Interface edits in an antibody Fv modelled against ribosome-binding factor A

The surface of ribosome-binding factor A covered by the starting antibody Fv comprised one face of a β-sheet, an acidic stretch following the sheet and a segment near the N-terminus. All structures and binding effects described here were computed, and experiments would be needed to confirm them.

Target: MRDGIETKSQRLLRIEHEIVRELSEILRAELKDPRVGFVTLLSCDVSPDLRSAVVHASPLGDARATAATMKGLQSAAGFLSTALGKRIHTRRTPSLTFVRDESIAQGVRVTTMIDEVVRRDERKAHGE

Starting Fv: VH: QVQLQQSGPDVVRPGVSVKISCKGSGYTFTKYGMHWVKQSHAKSLEWIGVINTGNGNTKYNQKFKGKAAITVDKSSSTAYLELARLTSEDSAIYYCASSKGPRAMLYWGQGTSVTVSS VL: DIVLTQSPATLSVTPGDSVSLSCRASQTISVNLHWYQQKSHESPRLLIKYAKIRVSGIPSRFSGSGSGTDFTLSINSVETEDFGMYFCQQNKSYPYTFGAGTKLELK

Predicted structure:
Amino acid sequence: MRDGIETKSQRLLRIEHEIVRELSEILRAELKDPRVGFVTLLSCDVSPDLRSAVVHASPLGDARATAATMKGLQSAAGFLSTALGKRIHTRRTPSLTFVRDESIAQGVRVTTMIDEVVRRDERKAHGE
Amino acid sequence: QVQLQQSGPDVVRPGVSVKISCKGSGYTFTKYGMHWVKQSHAKSLEWIGVINTGNGNTKYNQKFKGKAAITVDKSSSTAYLELARLTSEDSAIYYCASSKGPRAMLYWGQGTSVTVSS
Amino acid sequence: DIVLTQSPATLSVTPGDSVSLSCRASQTISVNLHWYQQKSHESPRLLIKYAKIRVSGIPSRFSGSGSGTDFTLSINSVETEDFGMYFCQQNKSYPYTFGAGTKLELK
């Protein structure tokens, strides 16, 4: 689905999808901040010059837990950007800003990275 | 091409209600939130509220509770703003605007002028 | 409610000038600040989302900066089609709120 009248290049769209995928793996595997609870990264918007990315996140939990998760993500933004840079093949690694996305709470279903990880693990278990 | 087409201008007497329509085309209507924004003659913009066009859930600016009602008809891809018990303070241009979830309002309707004659 | 204060109220300029428009929030809104242009008799047009991400199709002379409470929209070498109103808007907390606007006009 296109984002309104904004016309993004296929390359920019692929970079945005790659960033969300890789950050989700980094969160699961490498981030050890106790403030960060369960969170799903939904999408991101990357500036055309690749300097900035706004990552839309959906934390799970009550108001206290979700606020703590968002604070932890913001505190870790530098670490996450550095780790991302080791995984993507772009000339510039964007600075990261995490914003809370309430799409799930509003009943709008989005594809989640958790579903993708589960499908990958199931495929590996069955000898994909 | 994405388009939000609003109903034409209304001139009404105090105390009645009006219902403004906003028809979306060129995109999957039920996957975007629909916002309503008031612009008074002082040029200020006020957010009235938003409806999730897929499930009908709404969130209102408390200032407009009891004044505004936002609804949607999914079959016609049309959102509505109903304004009750109009006074001269309700005279304004009303815009619909779409966003993907709680994000920036990317598409805007052309606006609907409501004039409440005293 | 989060109050957004825009300054100046009016900027009078000659085409070719570079200008900066200010938006200050009454509390931190992180990067949840968006900029709209509204020309006479038109609906608002989204220019910049999330403080600094220019919407595709918007001329590169428009840029945004800031986070927290202080935000700036910059127009490098103003063109005649740029005259009009500029509004900031926050979506950090409900209700969403707008600034009162800055009018950019020909000197």

Numbering is sequential along each chain, and antibody residues are labelled heavy or light. Initially, light Tyr50 lay against target Val54, His56 and Val99, light Ile53 against target Asp45 and Val54, and light Val31 against target Thr97. Light Lys49 formed salt bridges with target Glu6 and Asp45, while heavy Arg103 hydrogen-bonded to target Ser43. Each mutant was built from and compared with the current lead, initially the starting Fv.

Mutant 1. Heavy Asn52Ser + light Ser56Arg replaced a CDR-H2 asparagine that grazed target residues 106–108 and a CDR-L2 serine that contacted target Glu6 and hydrogen-bonded to the Thr7 backbone. Predicted binding was essentially unchanged, and the starting Fv was retained. Heavy Ser52 met target Ile104, but light Arg56 only brushed target Ser9, Leu12 and Leu13. The pose shifted and light Lys49 lost its Glu6 salt bridge, so gains and losses may have cancelled.

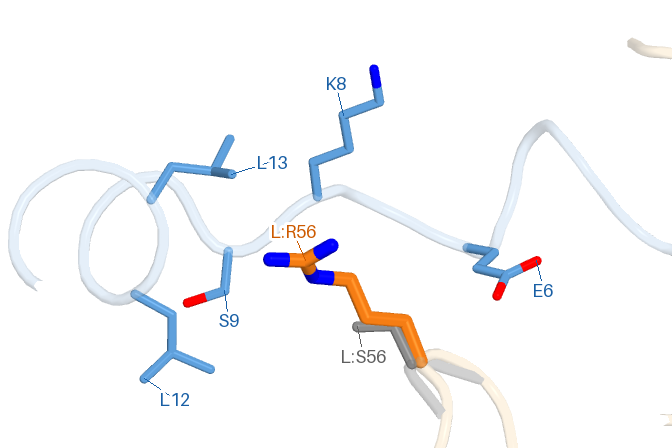
Light Ser56Arg near target Glu6, Lys8, Ser9, Leu12 and Leu13, with the old binder laid onto the new pose (old side chain gray, new orange, target blue). In every panel, a dashed line is a polar contact in that particular model; the text goes by what most predictions agree on, which may be fewer bonds.

Mutant 2. Heavy Gly33Trp + light Ser56Leu changed a CDR-H1 glycine without steady contact and the same serine beside target Glu6 and Thr7. The pair came out ahead in the prediction and became the current lead. Heavy Trp33 covered target Ser103 and Ile104, light Leu56 met target Lys8, Ser9 and Leu12, and light Ile53 gained target Ser52. Added nonpolar contact plausibly outweighed the loss of the Glu6 salt bridge, although neither edit was isolated.

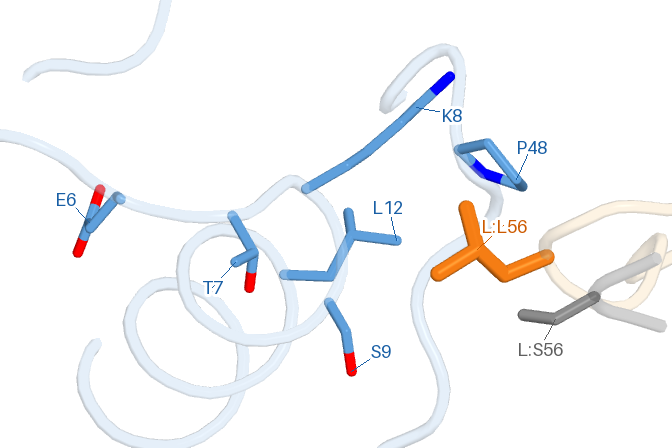
Light Ser56Leu with target Glu6, Thr7, Lys8, Ser9, Leu12 and Pro48.

Mutant 3. Light Ile53Asp + light Tyr94Gly altered a CDR-L2 isoleucine resting on target Ser47, Ser52 and Val54 and a CDR-L3 tyrosine that skimmed target Ile104. The edits were expected to reduce affinity sharply, and no reliable binding geometry emerged. A carboxylate would probably be ill suited to a site between hydrophobic Val54 and acidic Asp45, though the glycine may also have loosened CDR-L3.

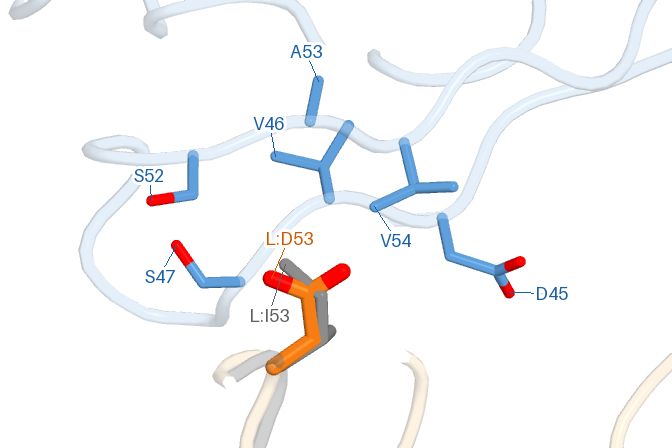
Light Ile53Asp, laid onto the earlier design's pose, with target residues 45–47 and 52–54.

Mutant 4. In heavy Arg103Lys + light Ser30Asn, the CDR-H3 arginine had hydrogen-bonded to target Ser43 and His56 and paired with Asp101; the CDR-L1 serine had no steady partner. The combination was predicted to be helpful and became the current lead. Heavy Lys103 kept the Ser43 bond and touched His56, but now paired with target Asp45. Light Asn30 brushed target Phe98 and Val99. Light Ile53 gained target Ala53 and light Leu56 gained target Pro48, while heavy Trp33 and Pro102 each lost a contact. Closer seating of CDR-L2 may explain the gain.

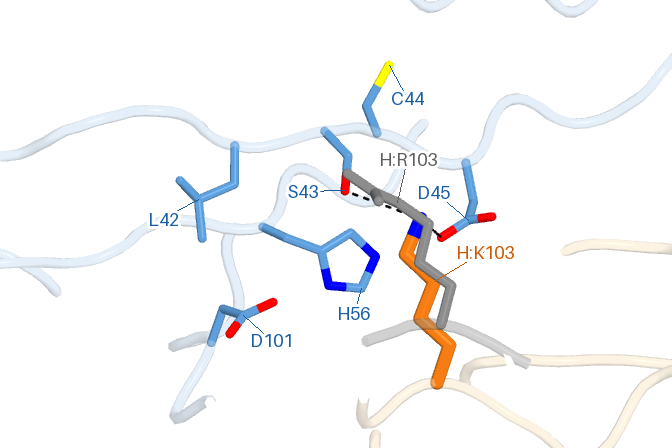
Heavy Arg103Lys with target residues 42–45, His56 and Asp101.

Mutant 5. Heavy Trp33Ser + heavy Thr58Asn + light Tyr50His replaced a tryptophan now against target Val108, a threonine without steady contact and a tyrosine on target Val54 and His56. This mutant fell far behind in the prediction. Heavy Ser33 found no stable partner, heavy Asn58 grazed target Met113, and light His50 kept the tyrosine's contacts while adding target Asp45. Heavy Lys103 lost its Ser43 bond. Shrinking two aromatic side chains probably contributed.

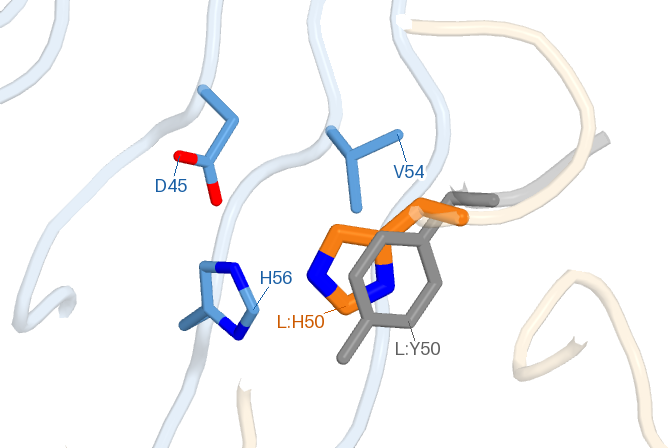
Light Tyr50His with target Asp45, Val54 and His56.

Mutant 6. Heavy Trp33Val + heavy Asn57Gln + light Leu56Ser changed residues that lay, respectively, against target Val108, marginally beside Gly107, and against Lys8, Ser9 and Pro48. Lower affinity was expected, and the Fv adopted a different pose. Heavy Val33 met target Ala105 and heavy Gln57 met Ile104, but light Ser56 only skimmed target residues 6–8. Losing two large nonpolar side chains was a likely cause.

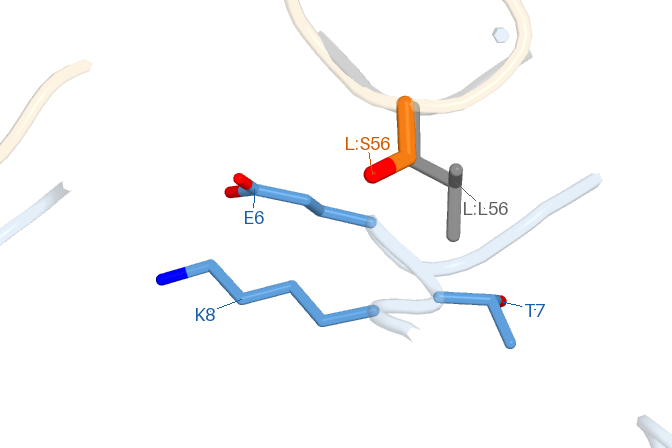
Light Leu56Ser near target Glu6, Thr7 and Lys8, with the old binder laid onto the new pose.

Mutant 7. Heavy Asn55Lys + heavy Asn57Tyr + heavy Lys59Glu altered three CDR-H2 residues in glancing contact with target Gln106 or Gly107. Together they were predicted to be harmless, and the current lead stayed. None of the replacements held a steady contact, suggesting that this part of the loop contributed little.

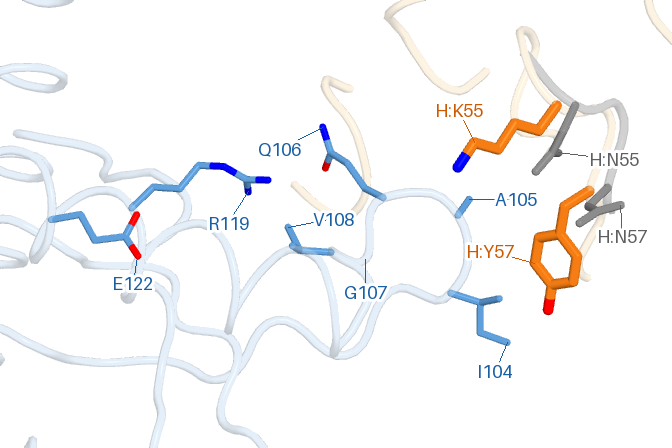
Heavy Asn57Tyr + heavy Asn55Lys with target residues 104–108, Arg119 and Glu122.

Mutant 8. Light Asn32Gln + light Lys92Tyr replaced a CDR-L1 asparagine that brushed target Val99 and a CDR-L3 lysine with no steady partner. The pair came out behind in the prediction. Light Gln32 sat more fully against Val99 and light Tyr92 grazed target Glu102, but in a different pose. These contacts did not explain the decline.

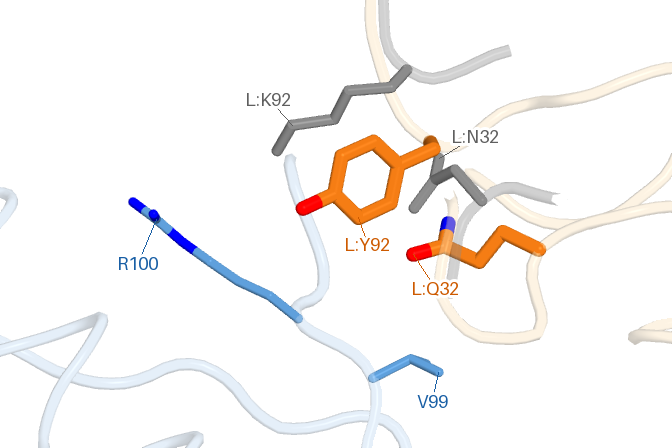
Light Asn32Gln + light Lys92Tyr with target Val99 and Arg100.

Mutant 9. Heavy Lys103Arg + light Leu56Ser restored two starting residues, removing the lysine at target Ser43, Asp45 and His56 and the leucine at Lys8, Ser9 and Pro48. The reversion was predicted to be harmful. In a different pose, heavy Arg103 reproduced the lysine's contacts but approached the like charge of target Lys8, and light Ser56 touched only target Glu6. Repulsion, lost packing or both could have been responsible.

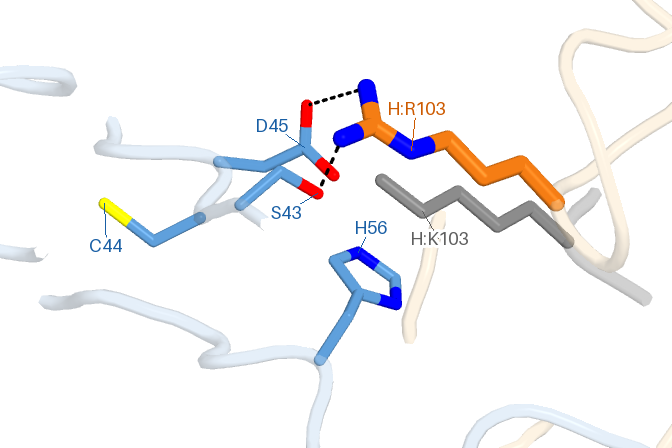
Heavy Lys103Arg with target Ser43, Cys44, Asp45 and His56.

Mutant 10. Light Leu56Arg + light Tyr94Ile exchanged the leucine at target Lys8, Ser9 and Pro48 and a tyrosine that now lacked steady contact. Affinity was expected to drop steeply. Light Arg56 kept only Ser9, light Ile94 found no partner, and light Ile53 lost target Ala53. Like serine, arginine apparently could not reproduce the leucine's nonpolar fit, though the second edit may have contributed.

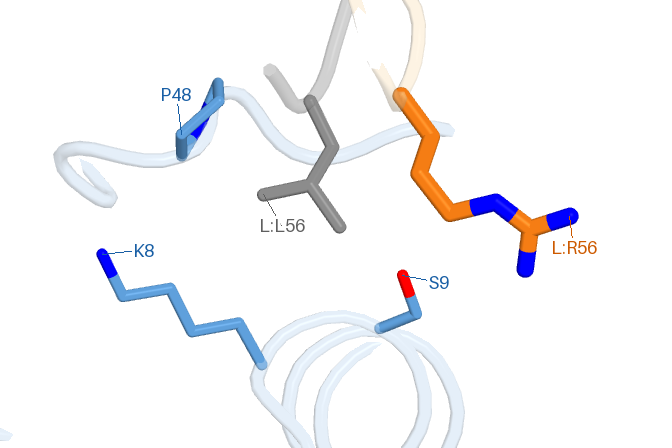
Light Leu56Arg with target Lys8, Ser9 and Pro48.

Mutant 11. Heavy Lys59Arg + light Asn32Gly + light Leu56Phe changed two residues that skimmed target Gln106 and Val99, respectively, and the same leucine. The prediction placed this mutant far behind. Heavy Arg59 brushed target Ile104, light Gly32 had no steady contact, and light Phe56 moved to target Thr7. Heavy Leu106 gained target Ile5 and Glu6, but the hydrogen bonds from heavy Lys103 to target Ser43 and light Lys52 to target Thr97 disappeared. The shifted pose seemed to sacrifice the hold on the sheet.

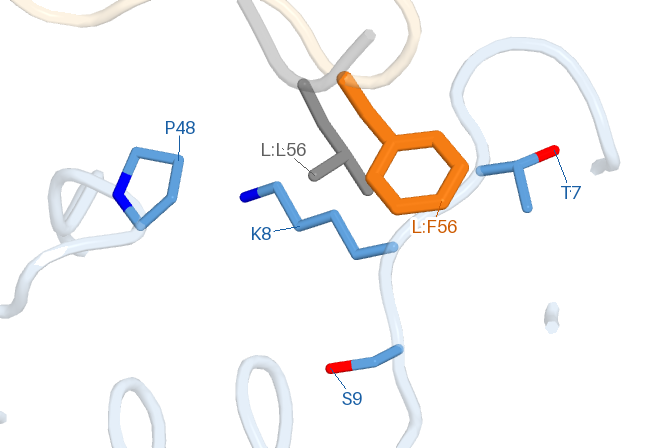
Light Leu56Phe with target Thr7, Lys8, Ser9 and Pro48.

Mutant 12. Heavy Asn55Tyr + heavy Asn57Arg + light Leu56Phe replaced two asparagines that grazed target Gly107, along with the leucine at Lys8, Ser9 and Pro48. The set was expected to reduce affinity. Heavy Tyr55 had no steady partner and heavy Arg57 reached target Val108. Light Phe56 retained Lys8 and Ser9 but missed Pro48, and light Ile53 lost target Ala53. Shape, as well as hydrophobicity, appeared to matter at light position 56.

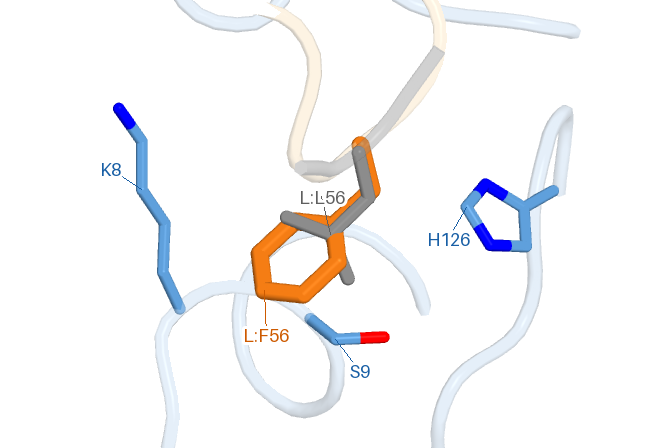
Light Leu56Phe near target Lys8, Ser9 and His126, with the old binder laid onto the new pose.

Mutant 13. Heavy Asn57Gln + heavy Pro102Glu altered the asparagine near target Gly107 and a CDR-H3 proline in marginal contact with target Asp101 and Ser103. It came out behind in the prediction. Heavy Gln57 skimmed target Gln106. Heavy Glu102 hydrogen-bonded to the backbone of target Glu102 but lay near the negative charges of that residue and Asp101. Light Ile53 also lost target Asp45 and Ala53. Repulsion and poorer sheet contact may both have counted.

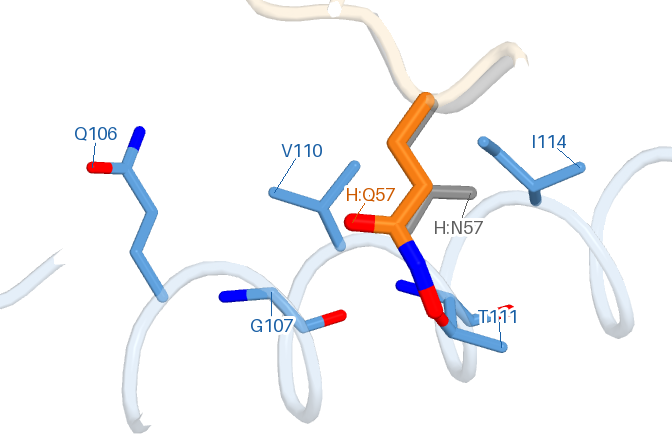
Heavy Asn57Gln near target Gln106, Gly107, Val110, Thr111 and Ile114, with the old binder laid onto the new pose.

Mutant 14. Heavy Asn52Gln + light Tyr94Leu changed an asparagine that brushed target Val108 and the tyrosine without a steady partner. The predicted effect was neutral, leaving the current lead in place. Light Leu94 and heavy Trp33 met target Ile104, heavy Gln52 grazed it, and light Lys92 paired with target Glu102. Why these extra contacts brought no gain was unclear.

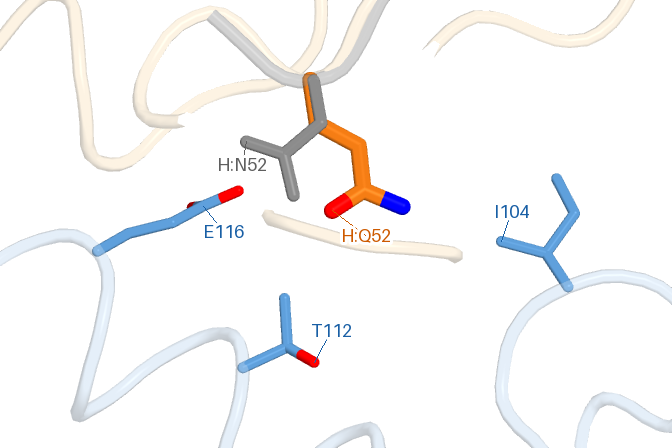
Heavy Asn52Gln near target Ile104, Thr112 and Glu116, with the old binder laid onto the new pose.

Mutant 15. Light Ile53Phe + light Tyr94Phe replaced the isoleucine nestled among target Asp45, Ser47, Ser52, Ala53 and Val54, and the same tyrosine. The pair was predicted to be severely harmful, and the complex could not be modelled with confidence. Because the tyrosine lost only a hydroxyl, crowding by the ring at light position 53 was the likelier cause.

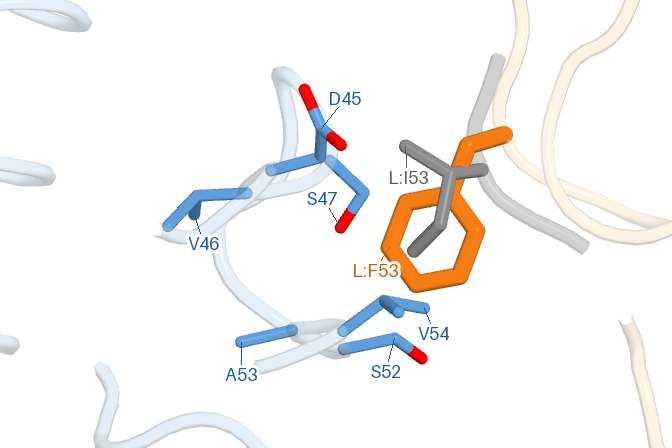
Light Ile53Phe with target residues 45–47 and 52–54.

Mutant 16. Light Ile53Val + light Tyr94Ser made the same two residues smaller, the first on the target sheet and the second without steady contact. A reduction in affinity was expected. Light Val53 touched target Asp45, Val46 and Ser47 but no longer residues 52–54, while light Ser94 and heavy Lys59 met target Ile104. Valine was probably too short to span both strands.

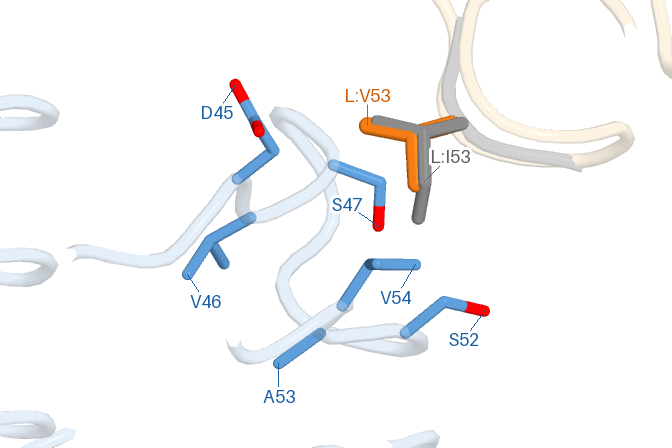
Light Ile53Val with target residues 45–47 and 52–54.

Mutant 17. Heavy Asn55Asp + heavy Pro102Glu + light Tyr96Arg changed an asparagine skimming target Gly107, the proline near target Asp101 and Ser103, and a CDR-L3 tyrosine without steady contact. The set was expected to enhance affinity and became the current lead. Heavy Glu102 lay against target Glu102 and Ser103, with a backbone hydrogen bond to Ser103, although it remained near Asp101. Heavy Trp33 regained Ser103; heavy Asp55 and light Arg96 had no steady target contacts. A better fit to this loop may have helped, but mutant 13 showed that the glutamate did not guarantee a predicted gain.

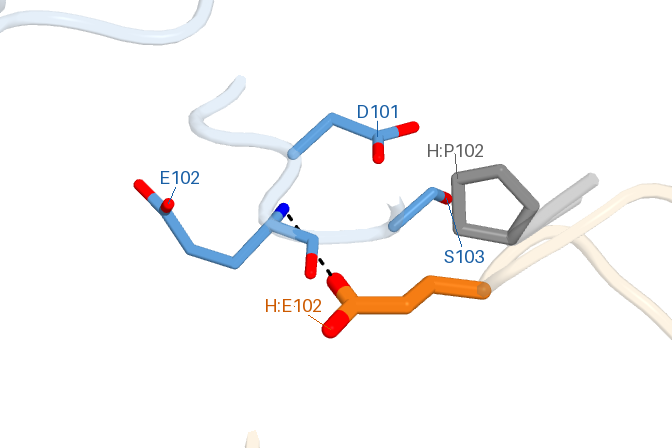
Heavy Pro102Glu with target Asp101, Glu102 and Ser103.

Mutant 17 was the best design overall, with a confidently modelled interface and predicted binding far ahead of the start. It carried heavy Gly33Trp + Asn55Asp + Pro102Glu + Arg103Lys and light Ser30Asn + Ser56Leu + Tyr96Arg.

Final Fv: VH: QVQLQQSGPDVVRPGVSVKISCKGSGYTFTKYWMHWVKQSHAKSLEWIGVINTGDGNTKYNQKFKGKAAITVDKSSSTAYLELARLTSEDSAIYYCASSKGEKAMLYWGQGTSVTVSS VL: DIVLTQSPATLSVTPGDSVSLSCRASQTINVNLHWYQQKSHESPRLLIKYAKIRVLGIPSRFSGSGSGTDFTLSINSVETEDFGMYFCQQNKSYPRTFGAGTKLELK

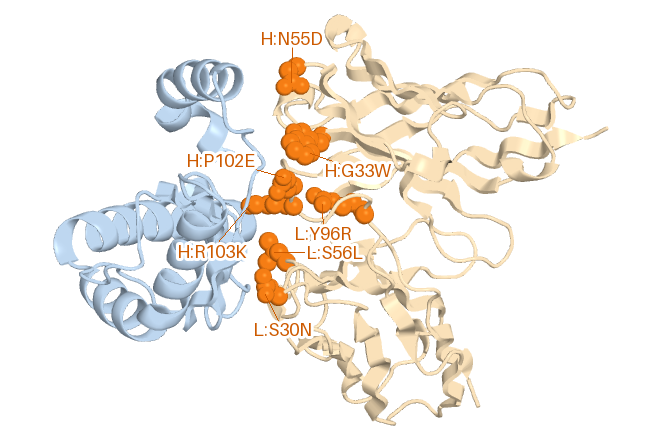
The final complex, with the target pale blue, the binder pale orange and side chains that differ from the start as orange spheres.

Although no edit was tested alone, the predictions favored an interface centred on CDR-L2: a branched aliphatic isoleucine at light 53 spanning target Asp45 to Val54, a tyrosine at light 50 over Val54, His56 and Val99, and a leucine at light 56 against Lys8, Ser9 and Pro48. Lysines at heavy 103 and light 49 complemented target Asp45, with hydrogen bonds from heavy Lys103 to Ser43 and light Lys52 to Thr97. At target Ser103, the favored design placed a bulky tryptophan at heavy 33 and a backbone hydrogen bond from heavy 102, where the benefit of glutamate depended on context.

The predictions disfavored mutants with an acidic, aromatic or shorter side chain at light 53, a polar or aromatic replacement for light Leu56, or a small residue in place of heavy Trp33. CDR-H2 appeared comparatively tolerant, and new contacts around target Ile104 did not make up for a poorer modelled fit on the sheet.